# Designing a minibinder against a phosphate ABC transporter substrate-binding protein

The surface covered by this binder was a short helical stretch and an adjoining loop on the phosphate ABC transporter substrate-binding protein from Thalassomonas. It was mostly polar, made of serine, threonine, glutamine and lysine, with a phenylalanine near one end. The binder was a helical miniprotein of 82 residues. All structures and binding outcomes described here came from computation, not experiment.

Target sequence: MLTNSWSVMAEVAIIAHPSNENSPNKAQLIKIFLKKNKAFGDGSPAKPIYQKSGQDISKEFNAKVLHKSASQLKSYWTKLMFTGNGSAPKEVKGAGEVIELIANNPSFIGYIDASKVTGEVKVIAKF

Starting binder sequence: GFTLKDFRRFKRPVASGDVEAAMRIMRENAGASEEDLRRLRKYMEEFLKAAELDPDSEENAKKFLRAFRRFYKALMKIIANQ

Modelled complex:
Amino acid sequence: MLTNSWSVMAEVAIIAHPSNENSPNKAQLIKIFLKKNKAFGDGSPAKPIYQKSGQDISKEFNAKVLHKSASQLKSYWTKLMFTGNGSAPKEVKGAGEVIELIANNPSFIGYIDASKVTGEVKVIAKF
Amino acid sequence: GFTLKDFRRFKRPVASGDVEAAMRIMRENAGASEEDLRRLRKYMEEFLKAAELDPDSEENAKKFLRAFRRFYKALMKIIANQ
Repeated sequence: MLTNSWSVMAEVAIIAHPSNENSPNKAQLIKIFLKKNKAFGDGSPAKPIYQKSGQDISKEFNAKVLHKSASQLKSYWTKLMFTGNGSAPKEVKGAGEVIELIANNPSFIGYIDASKVTGEVKVIAKF
Repeated sequence: GFTLKDFRRFKRPVASGDVEAAMRIMRENAGASEEDLRRLRKYMEEFLKAAELDPDSEENAKKFLRAFRRFYKALMKIIANQ
């Protein structure tokens, strides 16, 4: 059967509040998740949520979307924080927490395994 | 002793690479031994040099994190002895 096909089709879902009408492309998503842009295209606040480092979904997001290793990303946040240019983003333990935060605050944007999406959130993009 | 305001004042010259200004703040506001100050300067310089490396390299990212850890540890040793 097509086990390898299913593994290749496992996707990272970028999720936001159901009211979010923005359609950011990959470059815009990268800037939001790296805190280089603090707003969506419509001007509303964009606050990224990460999942804890070391999880498969975190590694997949970092590789597919940011094109960074865990060490590269940690060095980026360390440099940002020490130079006074921001703080590391909120990190949570799993998809359930990402969904809960996003459902309760339209400013949050996060990522989860596409298989874990519920009706409480809106999928903005998949990778 | 060495306050949160002093730490914020210290971070600015470090971020701009002004080692002499950063060290002046430490000498004037922290009761540190000359040996501790020499170690802090050494690790600050190594950290600043590592911060210039290409961040898209995994090896450089790890080198930066090691340099930061050593610098931060030397700094906290001085601050904790206040």

At the start, the binder's helix 4 lay along the target, with Glu58, Ala61, Phe64, Leu65, Phe68 and Phe71 covering the stretch from target Ser69 to Phe82. Helices 1 and 3 also met target Phe82, while the loop before helix 4 made backbone hydrogen bonds to target Gln72 and Lys79. Each trial modified the working design, meaning the best one so far.

## Trial 1: V14L + F68L

Binder Val14, in helix 1, rested against target Phe82, and binder Phe68 lay on target Thr78 and Phe82. With both changed to leucine, predicted affinity decreased sharply, and the starting design was kept.

No reliable pose emerged. Leucine is hydrophobic like both original residues, so shape may have mattered: it is longer than valine and lacks phenylalanine's flat ring.

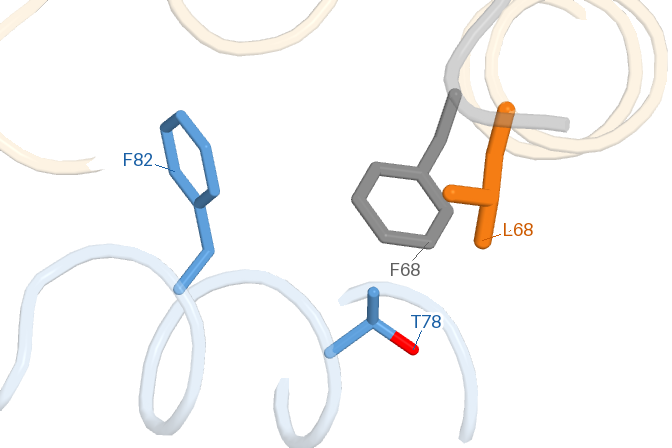
Binder F68L beside target Thr78 and Phe82, with the old side chain in gray, the new one in orange and target residues in blue. Here and below, any dashes link polar atoms that lie close in one sampled model; a bond that most other predictions lack is treated as absent in the text.

## Trial 2: E58R + A61I + K62V + F64M

In binder helix 4, Glu58 hydrogen-bonded to target Ser69, Ala61 sat against target Ser71 and Gln72, Lys62 grazed target Ser71, and Phe64 covered target Ser75, Thr78 and Lys79. The variant was a far poorer predicted binder and was discarded.

Its placement was uncertain. Reversing a charge, enlarging an alanine and removing a ring could each have disturbed the helix's fit.

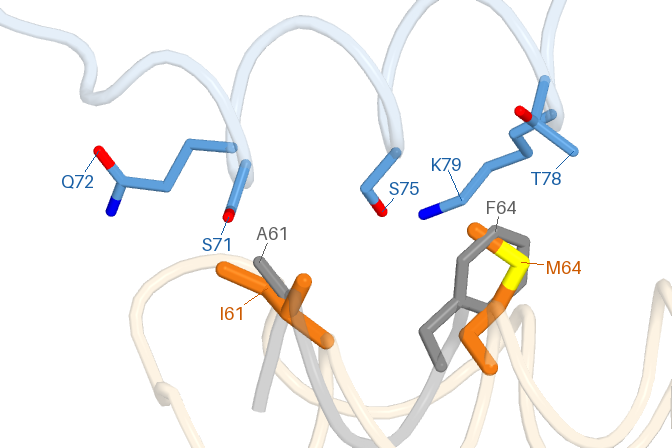
Binder F64M and A61I with target Ser71, Gln72, Ser75, Thr78 and Lys79.

## Trial 3: E58D + F71N

This pair shortened binder Glu58, the partner of target Ser69, and put an amide in place of binder Phe71, which touched target Phe82. It was predicted to destabilize the complex greatly and was not kept.

The new contacts could not be assigned. Aspartate may have fallen short of the serine, or asparagine may have been too small and polar to cover the target's ring.

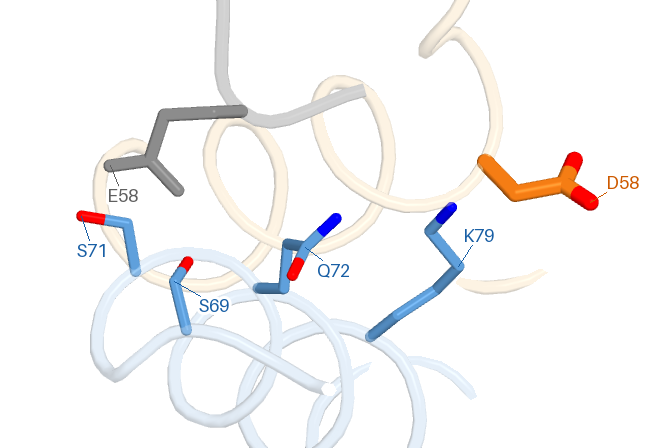
Binder E58D, with the variant overlaid on the earlier design's pose, near target Ser69, Ser71, Gln72 and Lys79.

## Trial 4: A61V + L65T

Binder Ala61 met target Ser71 and Gln72, and one turn along, binder Leu65 met target Ser71, Lys74 and Ser75. The variant was far inferior by the score, leaving the working design unchanged.

No trustworthy binding arrangement was found. Valine and threonine both branch at the beta carbon, which helices tend to disfavor, so the pair may have unsettled helix 4 as well as its packing.

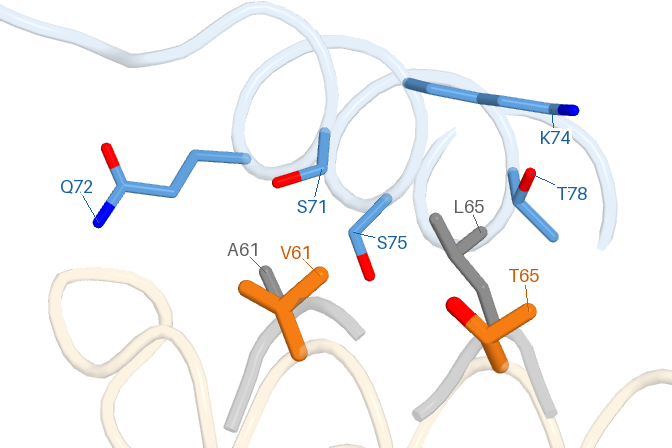
Binder A61V and L65T with target Ser71, Gln72, Lys74, Ser75 and Thr78.

## Trial 5: A51T + D56Y + K62H + F64W

The binder's loop residues Ala51 and Asp56 made backbone hydrogen bonds to target Lys79 and Gln72, respectively. Binder Lys62 brushed target Ser71, and binder Phe64 lay across target Ser75, Thr78 and Lys79. Predicted affinity decreased steeply, and the set was dropped.

The pose was unresolved. Tryptophan may have been too bulky for the site, although a change in loop shape was also plausible.

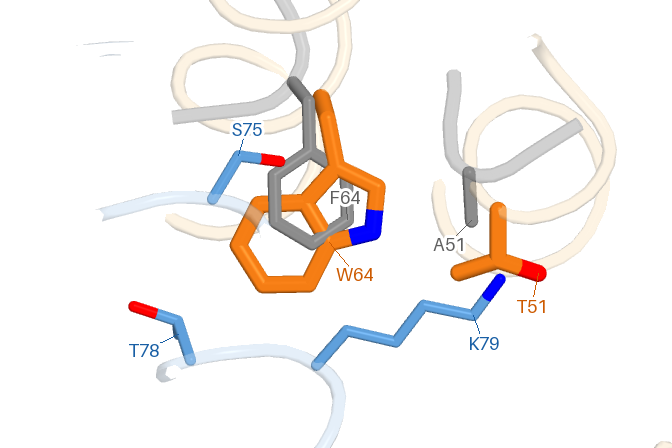
Binder F64W and A51T with target Ser75, Thr78 and Lys79.

## Trial 6: V14T + P55R

Binder Val14 contacted target Phe82, while Pro55, in the binder's loop, only skimmed target Gln72. The result was a much poorer predicted binder, so the starting design stayed.

The variant could not be placed reliably. Threonine would put a hydroxyl beside the target's nonpolar ring, and arginine might have been repelled by nearby target lysines.

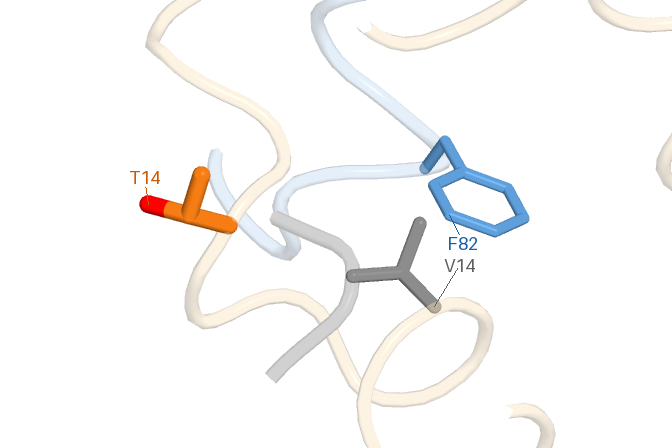
Binder V14T near target Phe82, with the variant superimposed on the earlier design's pose.

## Trial 7: A15G + F64I + F68D

Binder Ala15 touched target Thr83, and binder Phe64 and Phe68 together spanned target Ser75, Thr78, Lys79 and Phe82. These substitutions were predicted to destabilize the complex severely, and none was retained.

With no dependable pose, the cause could only be inferred. Losing both rings probably removed much of the packing surface, and burying aspartate against a phenylalanine would be costly.

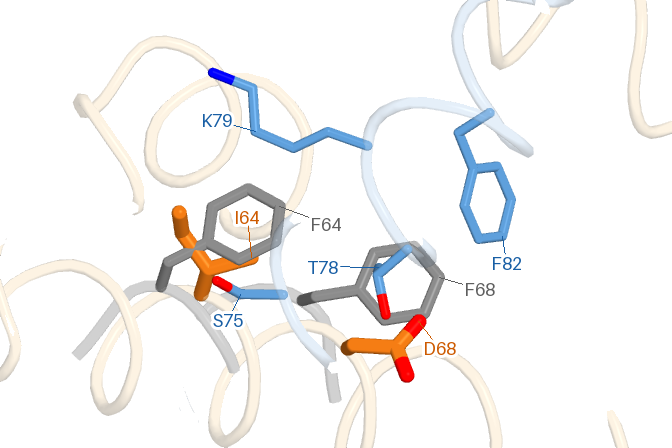
Binder F64I and F68D with target Ser75, Thr78, Lys79 and Phe82.

## Trial 8: E52D + P55L

In the binder's loop, Glu52 had no consistent target contact and Pro55 only grazed target Gln72. Predicted affinity increased, and the variant became the working design.

Binder Leu55 now lay against target Lys79, whose side chain has a hydrocarbon stem suited to nonpolar packing. Binder Asp52 still lacked a steady partner, but the unchanged Asp56 gained a salt bridge to target Lys68. Removing proline's backbone constraint may have let the loop settle closer, though neither substitution was tested alone.

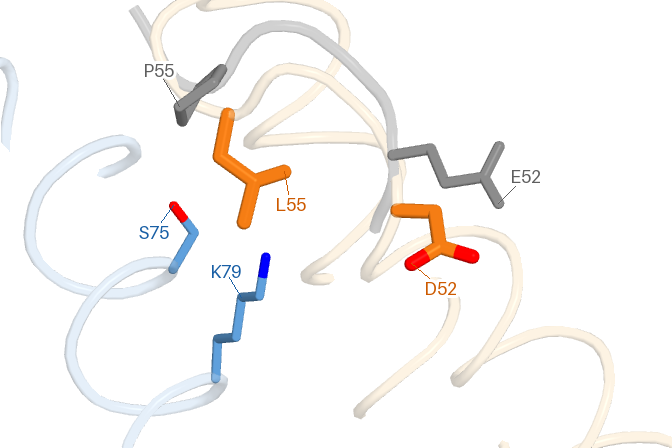
Binder P55L and E52D with target Ser75 and Lys79.

## Trial 9: A61V + F64L

Binder Ala61, against target Ser71 and Gln72, was enlarged, while binder Phe64, over target Ser75, Thr78 and Lys79, lost its ring. By the score, the variant was far inferior to the working design and was set aside.

Its binding position was uncertain. As in trials 2 and 4, a larger residue at position 61 may have pushed the helices apart, but each of those variants also changed another packing residue.

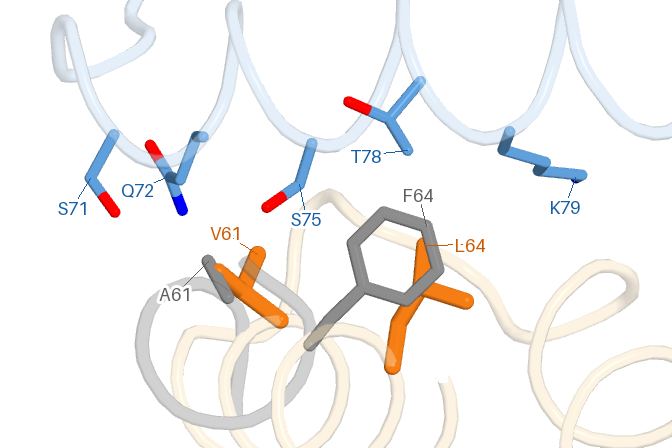
Binder F64L and A61V with target Ser71, Gln72, Ser75, Thr78 and Lys79.

## Trial 10: A51D + L55M + F68A

Binder Ala51 and Leu55 both engaged target Lys79, by a backbone hydrogen bond and by packing, respectively. Binder Phe68 covered target Thr78 and Phe82. A large decrease in predicted affinity followed, and the working design stood.

No reliable contacts could be read. Cutting Phe68 back to a methyl group probably left a gap, and the loop substitutions may have added to the loss.

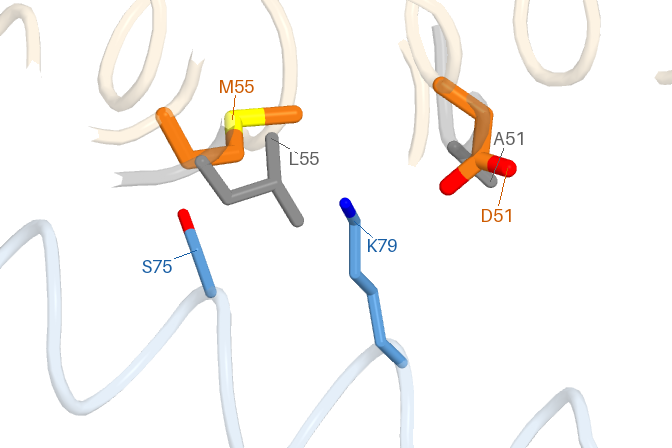
Binder L55M and A51D with target Ser75 and Lys79.

## Trial 11: L55K + L65F

Two binder leucines were replaced: Leu55, on target Lys79, and Leu65, on target Ser71, Lys74 and Ser75. This gave a far poorer predicted binder, which was rejected.

The geometry of the complex was unclear. Lysine at position 55 might have repelled target Lys79, and a rigid ring might not have fitted the space Leu65 had filled.

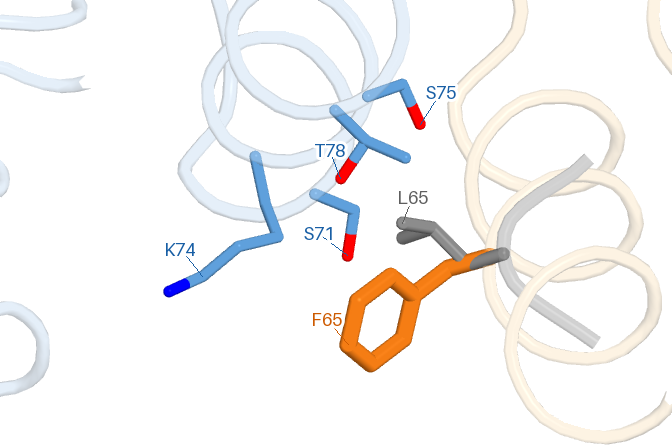
Binder L65F with target Ser71, Lys74, Ser75 and Thr78.

## Trial 12: V14A + L55K + E58F + F68Y

In the working design, Val14 lightly touched target Phe82, Leu55 rested on target Lys79, Glu58 hydrogen-bonded to target Ser69, and Phe68 met target Thr78 and Phe82. The combination was predicted to destabilize the complex strongly and went no further.

No convincing pose was obtained. Phenylalanine could not reproduce glutamate's side-chain hydrogen bond, and lysine again risked repulsion, so tyrosine's own effect at position 68 remained unknown.

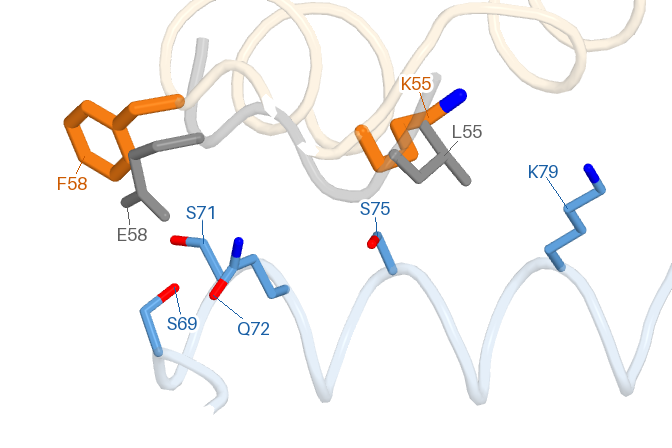
Binder L55K and E58F, with the variant overlaid on the earlier design's pose, near target Ser69, Ser71, Gln72, Ser75 and Lys79.

## Trial 13: K11D + A15S

In binder helix 1, Lys11 leaned on target Phe82 and Ala15 on target Thr83. Predicted affinity decreased greatly, and both original residues were kept.

Neither replacement held a steady target contact, and binder Phe68 lost its packing against target Phe82. Aspartate lacks lysine's long nonpolar stem, so the cluster around the target's ring may have loosened, although serine could also have contributed.

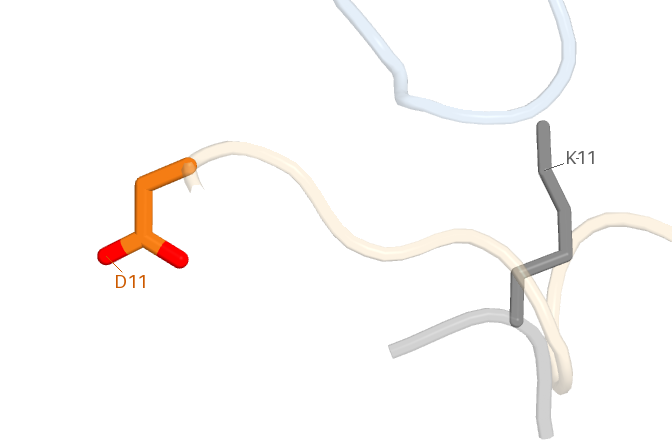
Binder K11D, with the old binder overlaid on the new pose and no target residue close enough to be drawn.

## Trial 14: G31K + A50V + Y72M

Binder Gly31 sat in a loop, Ala50 in helix 3 and Tyr72 in helix 4, and none contacted the target consistently. The variant was superior by the score, and all three substitutions were carried forward.

Binder Met72 just reached target Phe82, while Lys31 and Val50 had no steady partners. Elsewhere, binder Asp52 gained a salt bridge to target Lys79 and binder Leu55 added packing against target Ser75, while binder Ala15 lost target Thr83. This suggested a shift in how the binder was seated, but the contacts did not reveal which substitution caused it.

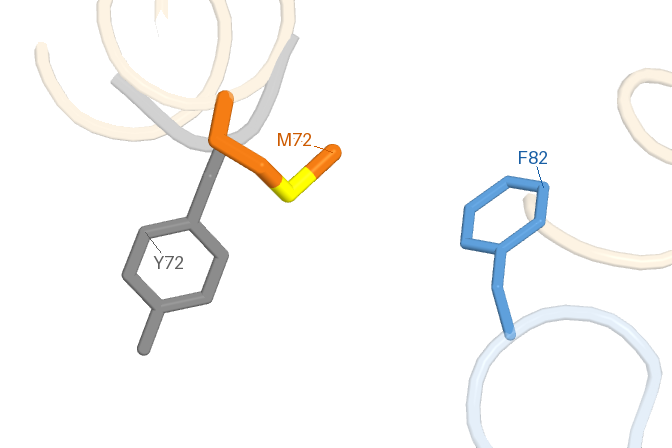
Binder Y72M with target Phe82.

## Trial 15: K11I + V14F + D52Q

Binder Lys11 and Val14 both pressed against target Phe82, and binder Asp52 paired with target Lys79. The variant was a poorer predicted binder and was not adopted.

Binder Phe14 kept contact with target Phe82 and binder Leu48 joined it, but binder Phe68 and Phe71 lost their packing on that ring. Neither Ile11 nor Gln52 engaged the target steadily. The bulkier Phe14 may have displaced the ring's existing partners, and neutral glutamine could not preserve the salt bridge.

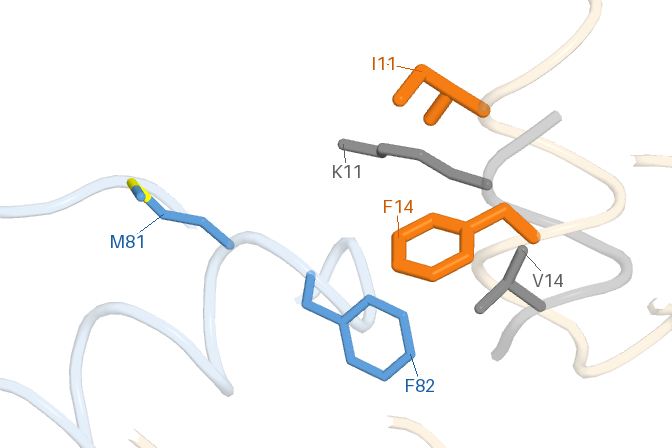
Binder V14F and K11I with target Met81 and Phe82.

## Trial 16: Y43E + F47Y + A51K + A80R

Binder Phe47, in helix 3, by now only brushed target Phe82, and binder Ala51 made its backbone hydrogen bond to target Lys79. Binder Tyr43 (helix 3) and Ala80 (helix 4) had no steady target contact. The set was predicted to stabilize the complex and entered the working design.

Binder Tyr47 and Met72 now both packed against target Phe82, and binder Lys11 gained a hydrogen bond to that residue's backbone. Binder Lys51 preserved the bond to target Lys79, as a backbone interaction can survive a change of side chain. Glu43 and Arg80 found no steady target partners. Closer enclosure of Phe82 was a plausible reason for the gain, though no single substitution could be credited.

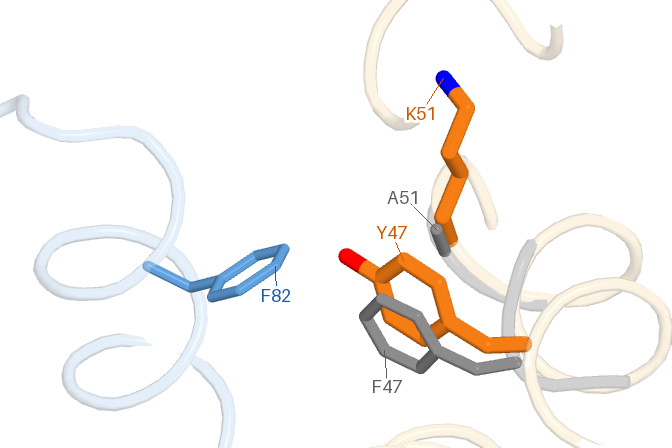
Binder A51K and F47Y with target Phe82.

## The final design and what the target wants

The best design was that of trial 16, a far better predicted binder than the start, with a confidently modelled interface. It carried G31K + Y43E + F47Y + A50V + A51K + E52D + P55L + Y72M + A80R.

Final binder sequence: GFTLKDFRRFKRPVASGDVEAAMRIMRENAKASEEDLRRLRKEMEEYLKVKDLDLDSEENAKKFLRAFRRFMKALMKIIRNQ

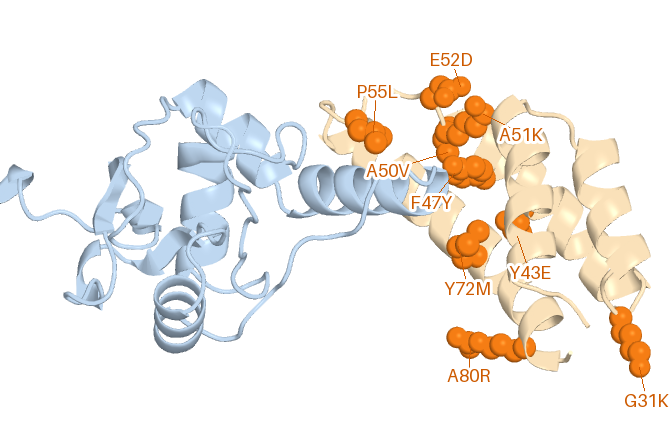
The whole final complex, with the target in pale blue, the binder in pale orange and side chains that differ from the start as orange spheres.

The predictions favored a largely nonpolar enclosure for target Phe82. The binder supplied aromatic rings at positions 47, 68 and 71, a compact Val14, a flexible Met72, and Lys11, which both packed and hydrogen-bonded. Along the target helix, they favored keeping the binder's small Ala61, aromatic Phe64 and aliphatic Leu65, with Glu58 reaching target Ser69.

In the binder's loop, the predictions favored complementing the target's lysines: Asp52 and Asp56 paired with target Lys79 and Lys68, respectively, and Leu55 lay against target Ser75 and Lys79. Position 51 contributed through its backbone, as either alanine or lysine.

Because every trial combined substitutions, the warnings apply to patterns more firmly than to single residues. The predictions disfavored replacing the phenylalanines of binder helix 4, enlarging Ala61, exchanging Lys11, Val14, Glu58 or Leu65, and placing a positive charge at position 55. Every predicted gain left the original contact residues of helix 4 intact and added interactions around them.